User: The target is a Peptidase C39-like domain-containing protein.

Target sequence: MKPPYFAQWETPRLVGAFLAGRPAATDPGWAGSGAESLAEYARWAEHLCGMACLRMVLAARGRAETIHSLRRGVQAHGGYVETPDGDIKGLIYAGAVEWLATQSIPARVLVDVPVEDIPALLGGGGMFIASVHPWLRWPEREPPRRGGHLVLVFGQDRQGRLRFHNPSGHTAATRRDARLTLADFNRFYAGRGIALP

Starting antibody Fv: VH: EVQLVESGAEVKKPGSSVKVSCKASGGSFRSYIITWVRQAPGQGLEWVGGFNPMFAVTNYAQKFQGRVTITADESTSTAYMELTSLTSEDTAVYYCARTGNYSGSKQHPWGQGTLVTVSS VL: DIQLTQSPSSLSASVGDRVTITCQASQDVLTAVNWYQQKPGKAPNLLIYDASKLATGVPSRFRGSGSGTDFTFTISSLQPEDIATYYCQQNFESPRTFGQGTRLEIK

Modelled complex:
Amino acid sequence: MKPPYFAQWETPRLVGAFLAGRPAATDPGWAGSGAESLAEYARWAEHLCGMACLRMVLAARGRAETIHSLRRGVQAHGGYVETPDGDIKGLIYAGAVEWLATQSIPARVLVDVPVEDIPALLGGGGMFIASVHPWLRWPEREPPRRGGHLVLVFGQDRQGRLRFHNPSGHTAATRRDARLTLADFNRFYAGRGIALP
Amino acid sequence: EVQLVESGAEVKKPGSSVKVSCKASGGSFRSYIITWVRQAPGQGLEWVGGFNPMFAVTNYAQKFQGRVTITADESTSTAYMELTSLTSEDTAVYYCARTGNYSGSKQHPWGQGTLVTVSS
Amino acid sequence: DIQLTQSPSSLSASVGDRVTITCQASQDVLTAVNWYQQKPGKAPNLLIYDASKLATGVPSRFRGSGSGTDFTFTISSLQPEDIATYYCQQNFESPRTFGQGTRLEIK
Repeated sequence: MKPPYFAQWETPRLVGAFLAGRPAATDPGWAGSGAESLAEYARWAEHLCGMACLRMVLAARGRAETIHSLRRGVQAHGGYVETPDGDIKGLIYAGAVEWLATQSIPARVLVDVPVEDIPALLGGGGMFIASVHPWLRWPEREPPRRGGHLVLVFGQDRQGRLRFHNPSGHTAATRRDARLTLADFNRFYAGRGIALP
Repeated sequence: EVQLVESGAEVKKPGSSVKVSCKASGGSFRSYIITWVRQAPGQGLEWVGGFNPMFAVTNYAQKFQGRVTITADESTSTAYMELTSLTSEDTAVYYCARTGNYSGSKQHPWGQGTLVTVSS
Repeated sequence: DIQLTQSPSSLSASVGDRVTITCQASQDVLTAVNWYQQKPGKAPNLLIYDASKLATGVPSRFRGSGSGTDFTFTISSLQPEDIATYYCQQNFESPRTFGQGTRLEIK
């Protein structure tokens, strides 16, 4: 029950370079994103961790979507707000859940969810898009706060570690099927996210 | 509109450290890649390093690796650059800037620059 | 590190002249090149990003072109306020290196 991996960028091996400042406009795979132009692709790529997570969930359930087809749908329901000065605010979780309802896909926004309750969300093919600090890719660090990024939790291993995909993982190990103990995950985890039963 | 204001000029002795601040106003702090660039007197521009607050990722030019630390405080919308083990070759104006080509923002501000003078 | 070589290192031109500055990268940087203008005692200002796109508020007499390793910056009709030093910068990989600069003076 490991979902297919999708990054926020179309070329996963280049995620480290994009994080290091390589312009998203140089992604050779950008056309596969469903963006209508290279400018749209480059503008949105860093904002779409939630849409990458949703893309992975839907692909695991037999529904192929581009990251921008999801972004347009979710944005139409208020999941992203473009400000007059050109900034992008989101993901607003309620907008994603509302759009998913129009697609007959059950989902719930959860808040104040202890890390110990996450495994119960994963039964029966359930998945959880969890709010975490992006420093979870360096688990020895103490983050300055919790949240600010989204990862897809899809399982738990025999040692009790959470299994997750990180849409902005900078190495092969931090992108796909990353593993952290509940205690280590909790140091980054904001106690909220989107559950897809 | 985004504006960047840097801390004031500093005079330092060789072997010491300096920490320059860069306070942003307007716009979302997380929307900006914060870049540090320096310019020695009469010389060109030299990239020192950058910080992406969205992913909390830092990158440094190799020549500064081990001597530079770039940090940020989101609650005050302030980025910092600390440079240690100063020599006279570190005398320069240090700029913070929002540099990048991915944002939909129509503003690409630079700070006014901070002169750091290293002399004995 | 990717090296950027600007040419010429300095030039003099008259108001109304067409000015051309080139920037050559030591390796392929696709379109990831920016152009900056810096006046004495002032911070640099971004003019061109992604090789050819005008930054906000930049007059249309400024133009950039190129891809790969060869990039060109042009002022179609020099104005008195365009007297400055111009820098290219690659934004393809760290360190985000700059060209050595081109100092533009009025005749």

All structures and binding effects here come from computer modelling, not measurement.

Rank L:A32N/L:D50E against the starting design, our reference: which binds more strongly? H: and L: mark the heavy and light chains, each numbered sequentially, and target residues have no prefix.

Expert: The reference is predicted to bind far more strongly. Its L:A32 rests against P23 and L:D50 grazes A25, while the variant has no reliable pose. Larger polar side chains may suit this nonpolar patch poorly, but neither mutation can be singled out.

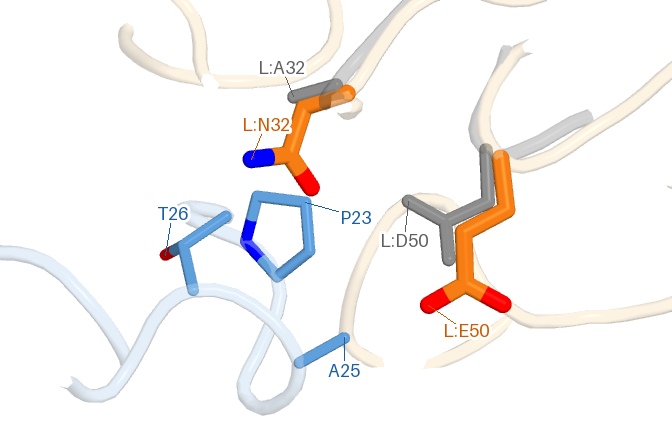
L:A32N/L:D50E near P23, A25 and T26, overlaid on the reference pose, with old side chains gray, new ones orange and target residues blue. Dashes in these pictures mark polar contacts in a single prediction; the text goes by what most predictions agree on, which may be fewer bonds.

User: Were the binder to carry H:N59L/L:N91M, how would it fare?

Expert: Likely far worse than the reference. H:N59 lies against A20 and L:N91 against P23. With both amides replaced by hydrophobic groups, the model finds no convincing placement, and the contacts don't reveal which change is responsible.

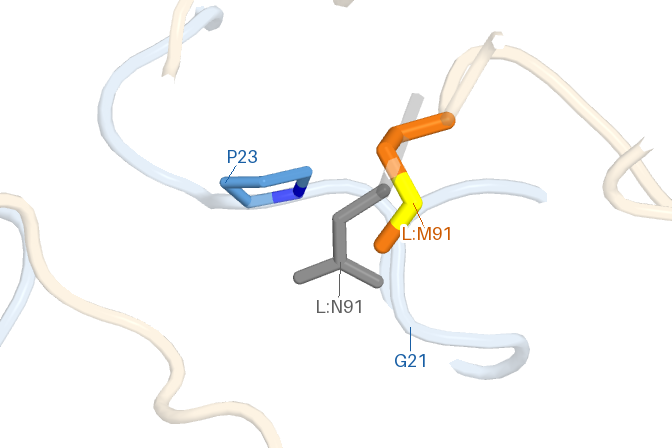
L:N91M beside G21 and P23.

User: Classify the effect of H:S31N on binding: increased, decreased or unchanged?

Expert: Decreased, by prediction. H:S31 only brushes D87, and asparagine forms a hydrogen bond to it. However, L:A32 loses P23, and L:R96 loses both its bond to the A20 backbone and its contact with G21. The local gain seems to cost the light chain its grip.

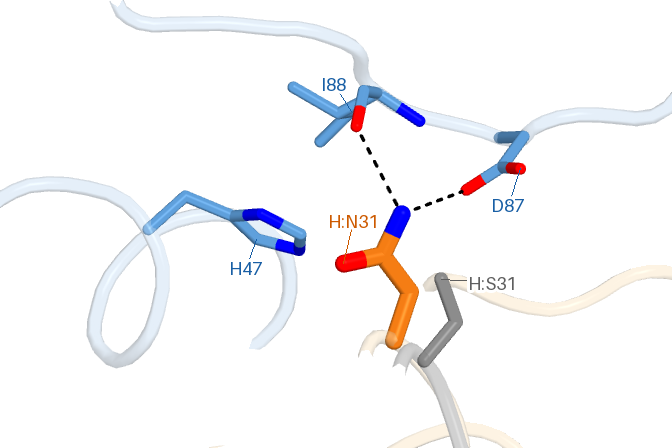
H:S31N with H47, D87 and I88.

User: Which binds more strongly, H:A56T or the reference?

Expert: The modelling favors the reference. Threonine keeps alanine's packing and backbone hydrogen bond with W135, and H:R30 gains a bond to the G148 backbone. Yet L:A32 again leaves P23, and L:R96 no longer bonds to A20. The branched side chain may nudge the whole binder.

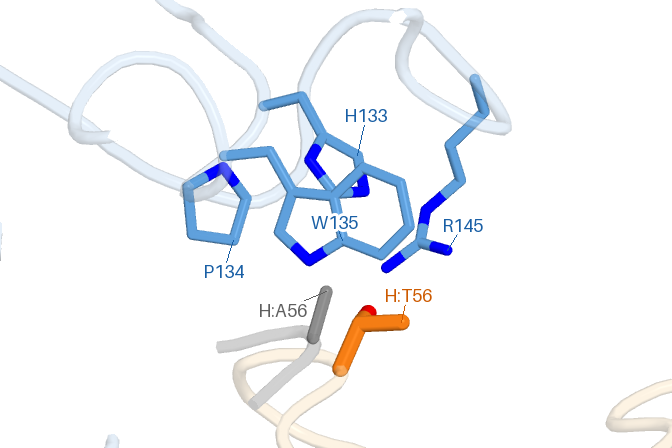
H:A56T among H133, P134, W135 and R145.

User: How would a variant with H:M54Q fare?

Expert: Likely much worse. H:M54 makes only glancing contact with E46, H47 and P134, yet glutamine leaves the pose uncertain. Such light contacts don't explain so large an effect.

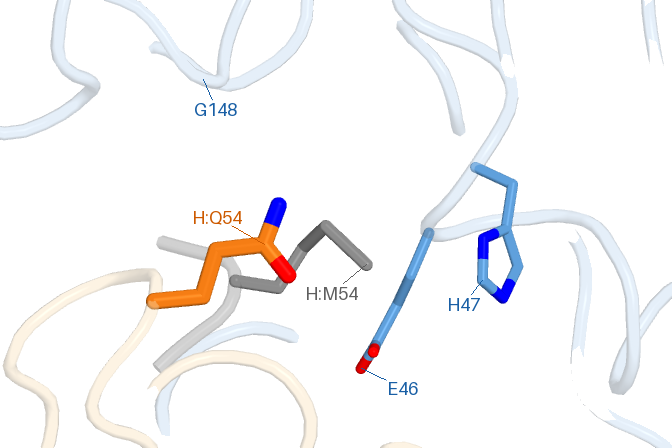
H:M54Q near E46, H47 and G148.

User: Does L:F92Q increase binding, decrease it or leave it unchanged?

Expert: A large decrease is predicted. L:F92 lies against R22, and no dependable pose emerges with glutamine. An aromatic ring offers arginine a broad, flat surface that a flexible amide probably cannot replace.

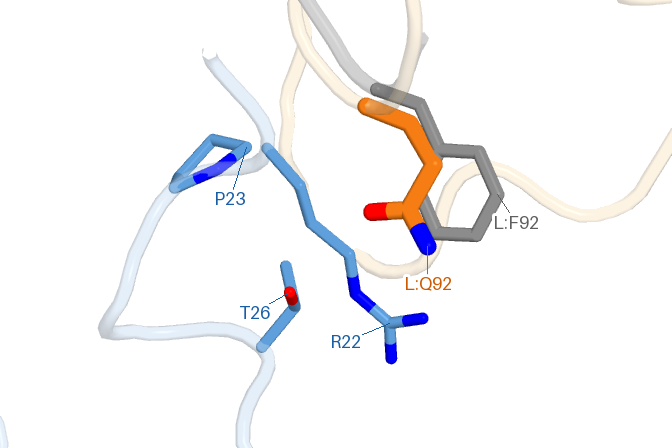
L:F92Q near R22, P23 and T26, overlaid on the reference pose.

User: Rank H:F55D against the reference.

Expert: The reference is expected to be far stronger. H:F55 nestles among Q8, W9, L19, E46 and S168, whereas the variant cannot be placed with confidence. Aspartate removes the ring and would put negative charge in a partly hydrophobic pocket beside acidic E46.

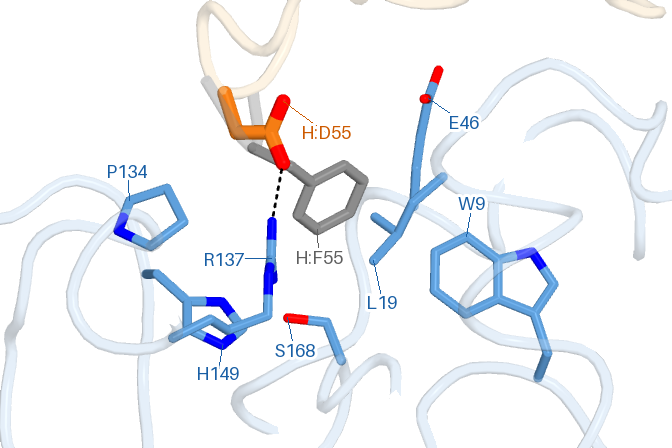
H:F55D with surrounding residues including W9, L19, E46 and S168.

User: Were the binder to carry L:N91R, how would it compare?

Expert: Likely better, so this becomes the reference. Arginine keeps asparagine's contact with P23 and adds a hydrogen bond to the G21 backbone, which suits a long donor side chain. H:N52 also gains a bond to the L19 backbone, and the L:F92 backbone bonds to R22. The binder appears to settle more closely along this stretch.

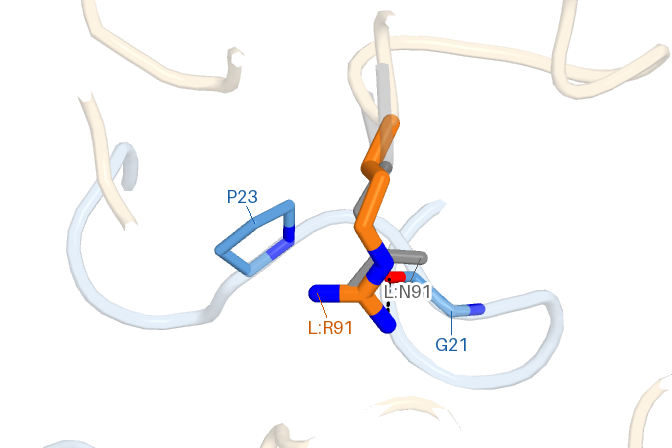
L:N91R beside G21 and P23.

User: Classify the effect of L:S94H.

Expert: Predicted binding is sharply decreased. In the reference, L:S94 just skims A20. Histidine presses against G21 and the pose shifts. L:F92 gains T26, but L:L30 loses it, L:A32 loses P23, and the bond from H:N52 to L19 disappears. There seems to be too little room for the ring.

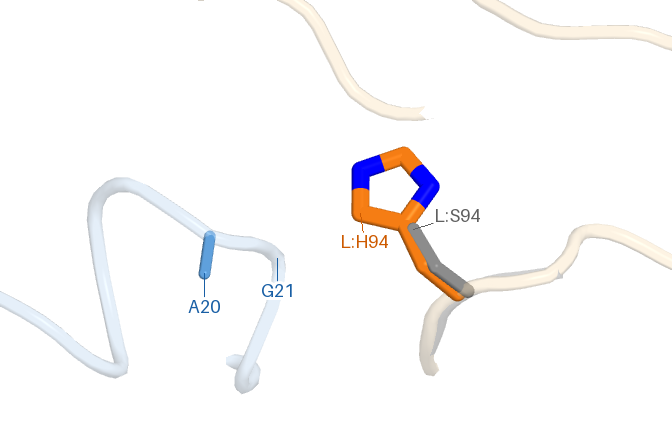
L:S94H near A20 and G21, with the old binder overlaid on the new pose.

User: Which is stronger, L:L30E/L:R91K or the reference?

Expert: The reference, by a wide predicted margin. L:L30 leans on T26, while L:R91 bonds to G21 and touches P23. The variant has no trustworthy pose. Glutamate puts charge into a packing contact, and lysine keeps arginine's charge without its flat, branched donor group. Either could be responsible.

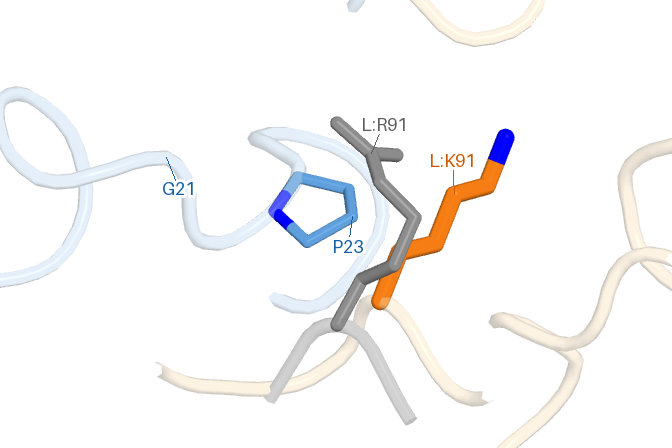
L:R91K beside G21 and P23.

User: How would the binder fare with L:E93N?

Expert: Likely better, and it joins L:N91R in the new reference. L:E93 hardly reaches R22 despite their opposite charges, whereas asparagine forms a hydrogen bond to it. The shorter, neutral side chain apparently has the more suitable geometry.

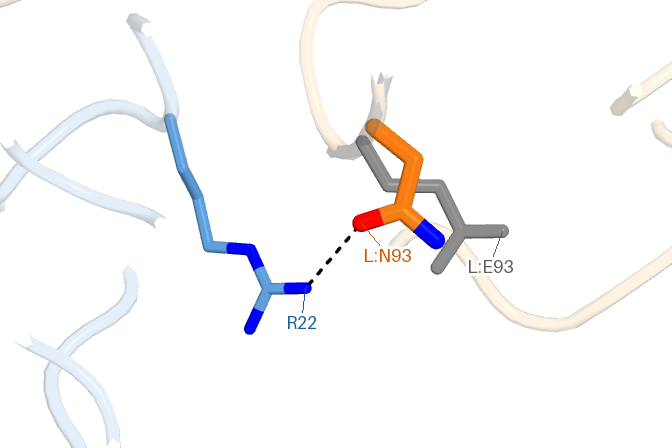
L:E93N next to R22.

User: Is binding increased, decreased or unchanged with L:F92D?

Expert: Greatly decreased, the model suggests. L:F92 meets R22 through both packing and a backbone hydrogen bond, and aspartate yields no credible pose. Together with the glutamine result, this suggests that the ring matters more than a polar or charged partner for R22.

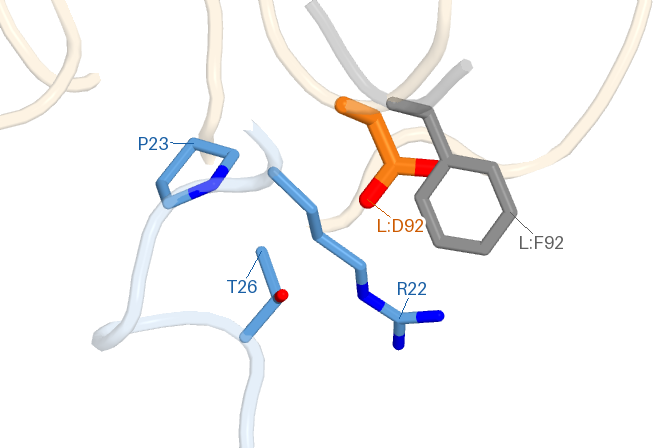
L:F92D near R22, P23 and T26.

User: Rank H:A56G/L:A32V against the reference.

Expert: The variant appears stronger in the predictions, so both mutations carry forward. H:A56 touches W135 and bonds to it through the backbone, while glycine makes its backbone bond to R141 instead. L:V32 keeps alanine's contact with P23, though L:R91 loses its own. Glycine may let the loop reseat, and valine offers proline more nonpolar surface, but their contributions can't be separated.

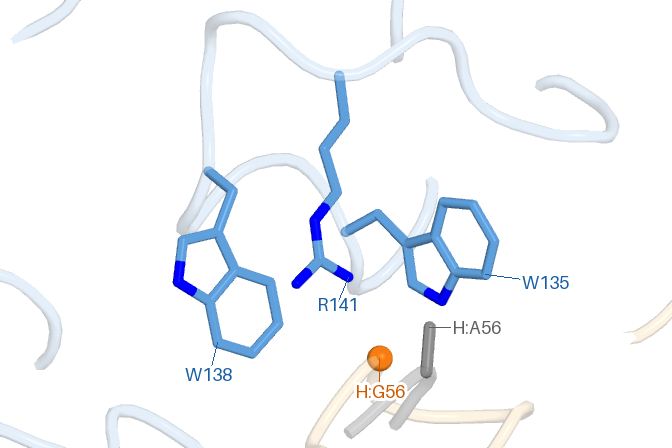
H:A56G near W135, W138 and R141, with the old binder overlaid on the new pose.

User: Were the binder to carry H:F55I, how would it do?

Expert: Likely far worse. H:F55 now sits against L19 and S168, and isoleucine gives no well-defined pose. Since both aspartate and isoleucine fare badly, the site probably needs the ring's size and flat shape as well as its hydrophobicity.

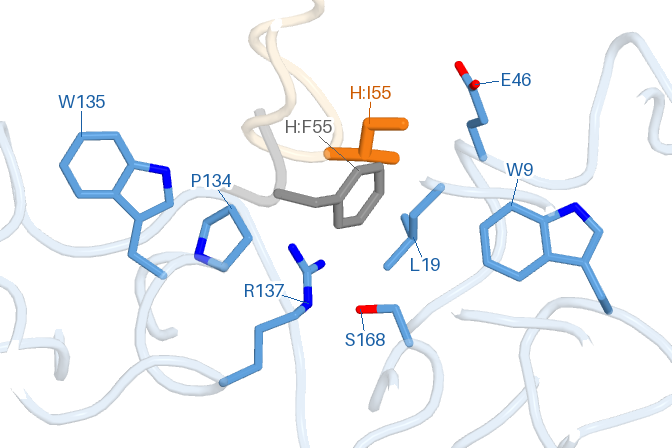
H:F55I with surrounding residues including W9, L19, W135 and S168.

User: Classify the effect of H:I33V.

Expert: Predicted binding is decreased, so the reference stays. H:I33 rests on G21, while valine makes no lasting target contact. Glycine has no side chain to meet it halfway, so isoleucine's extra carbon probably supplies the reach.

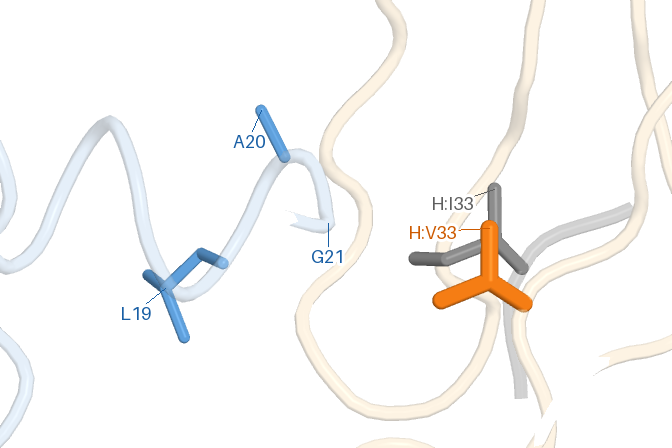
H:I33V near L19, A20 and G21.

User: Which design is best overall, and what does this target want from a binder?

Expert: The best carries H:A56G/L:A32V/L:N91R/L:E93N. It has a confidently modelled interface and is predicted to bind far better than the start.

Final sequence: VH: EVQLVESGAEVKKPGSSVKVSCKASGGSFRSYIITWVRQAPGQGLEWVGGFNPMFGVTNYAQKFQGRVTITADESTSTAYMELTSLTSEDTAVYYCARTGNYSGSKQHPWGQGTLVTVSS VL: DIQLTQSPSSLSASVGDRVTITCQASQDVLTVVNWYQQKPGKAPNLLIYDASKLATGVPSRFRGSGSGTDFTFTISSLQPEDIATYYCQQRFNSPRTFGQGTRLEIK

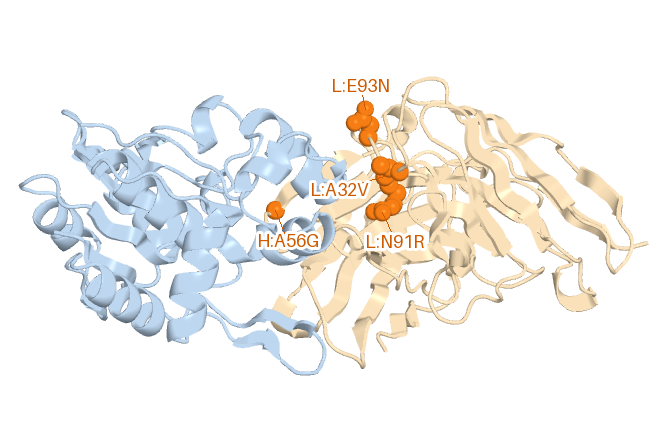
The whole final complex, with the target pale blue, the binder pale orange and side chains that differ from the start as orange spheres.

The predictions favor a close fit along the target from L19 to P23. They support aromatic rings at H:F55, against L19 and S168, and at L:F92, against R22. Nonpolar side chains line the same region: H:I33 on G21, H:V57 on L19, A20 and W138, L:V32 on P23, and L:L30 on nearby T26.

Well-placed hydrogen bonds complete that fit, from H:N52 to the L19 backbone, L:R96 to the A20 backbone and L:N93 to R22. Arginine is favored over asparagine at L:91, although it keeps no steady target contact in the final model. Elsewhere, the H:G56 backbone bonds to R141, H:S31 and H:N101 bond to E46, and H:E74 forms a salt bridge with R145. Several of these positions are never varied alone, so their importance is inferred from the structure.

The predictions argue against replacing either ring, shortening H:I33, swapping H:M54 for glutamine, or adding bulk at H:S31, H:56 or L:S94. They disfavor new contacts that come at the expense of the light chain's hold on A20 through P23.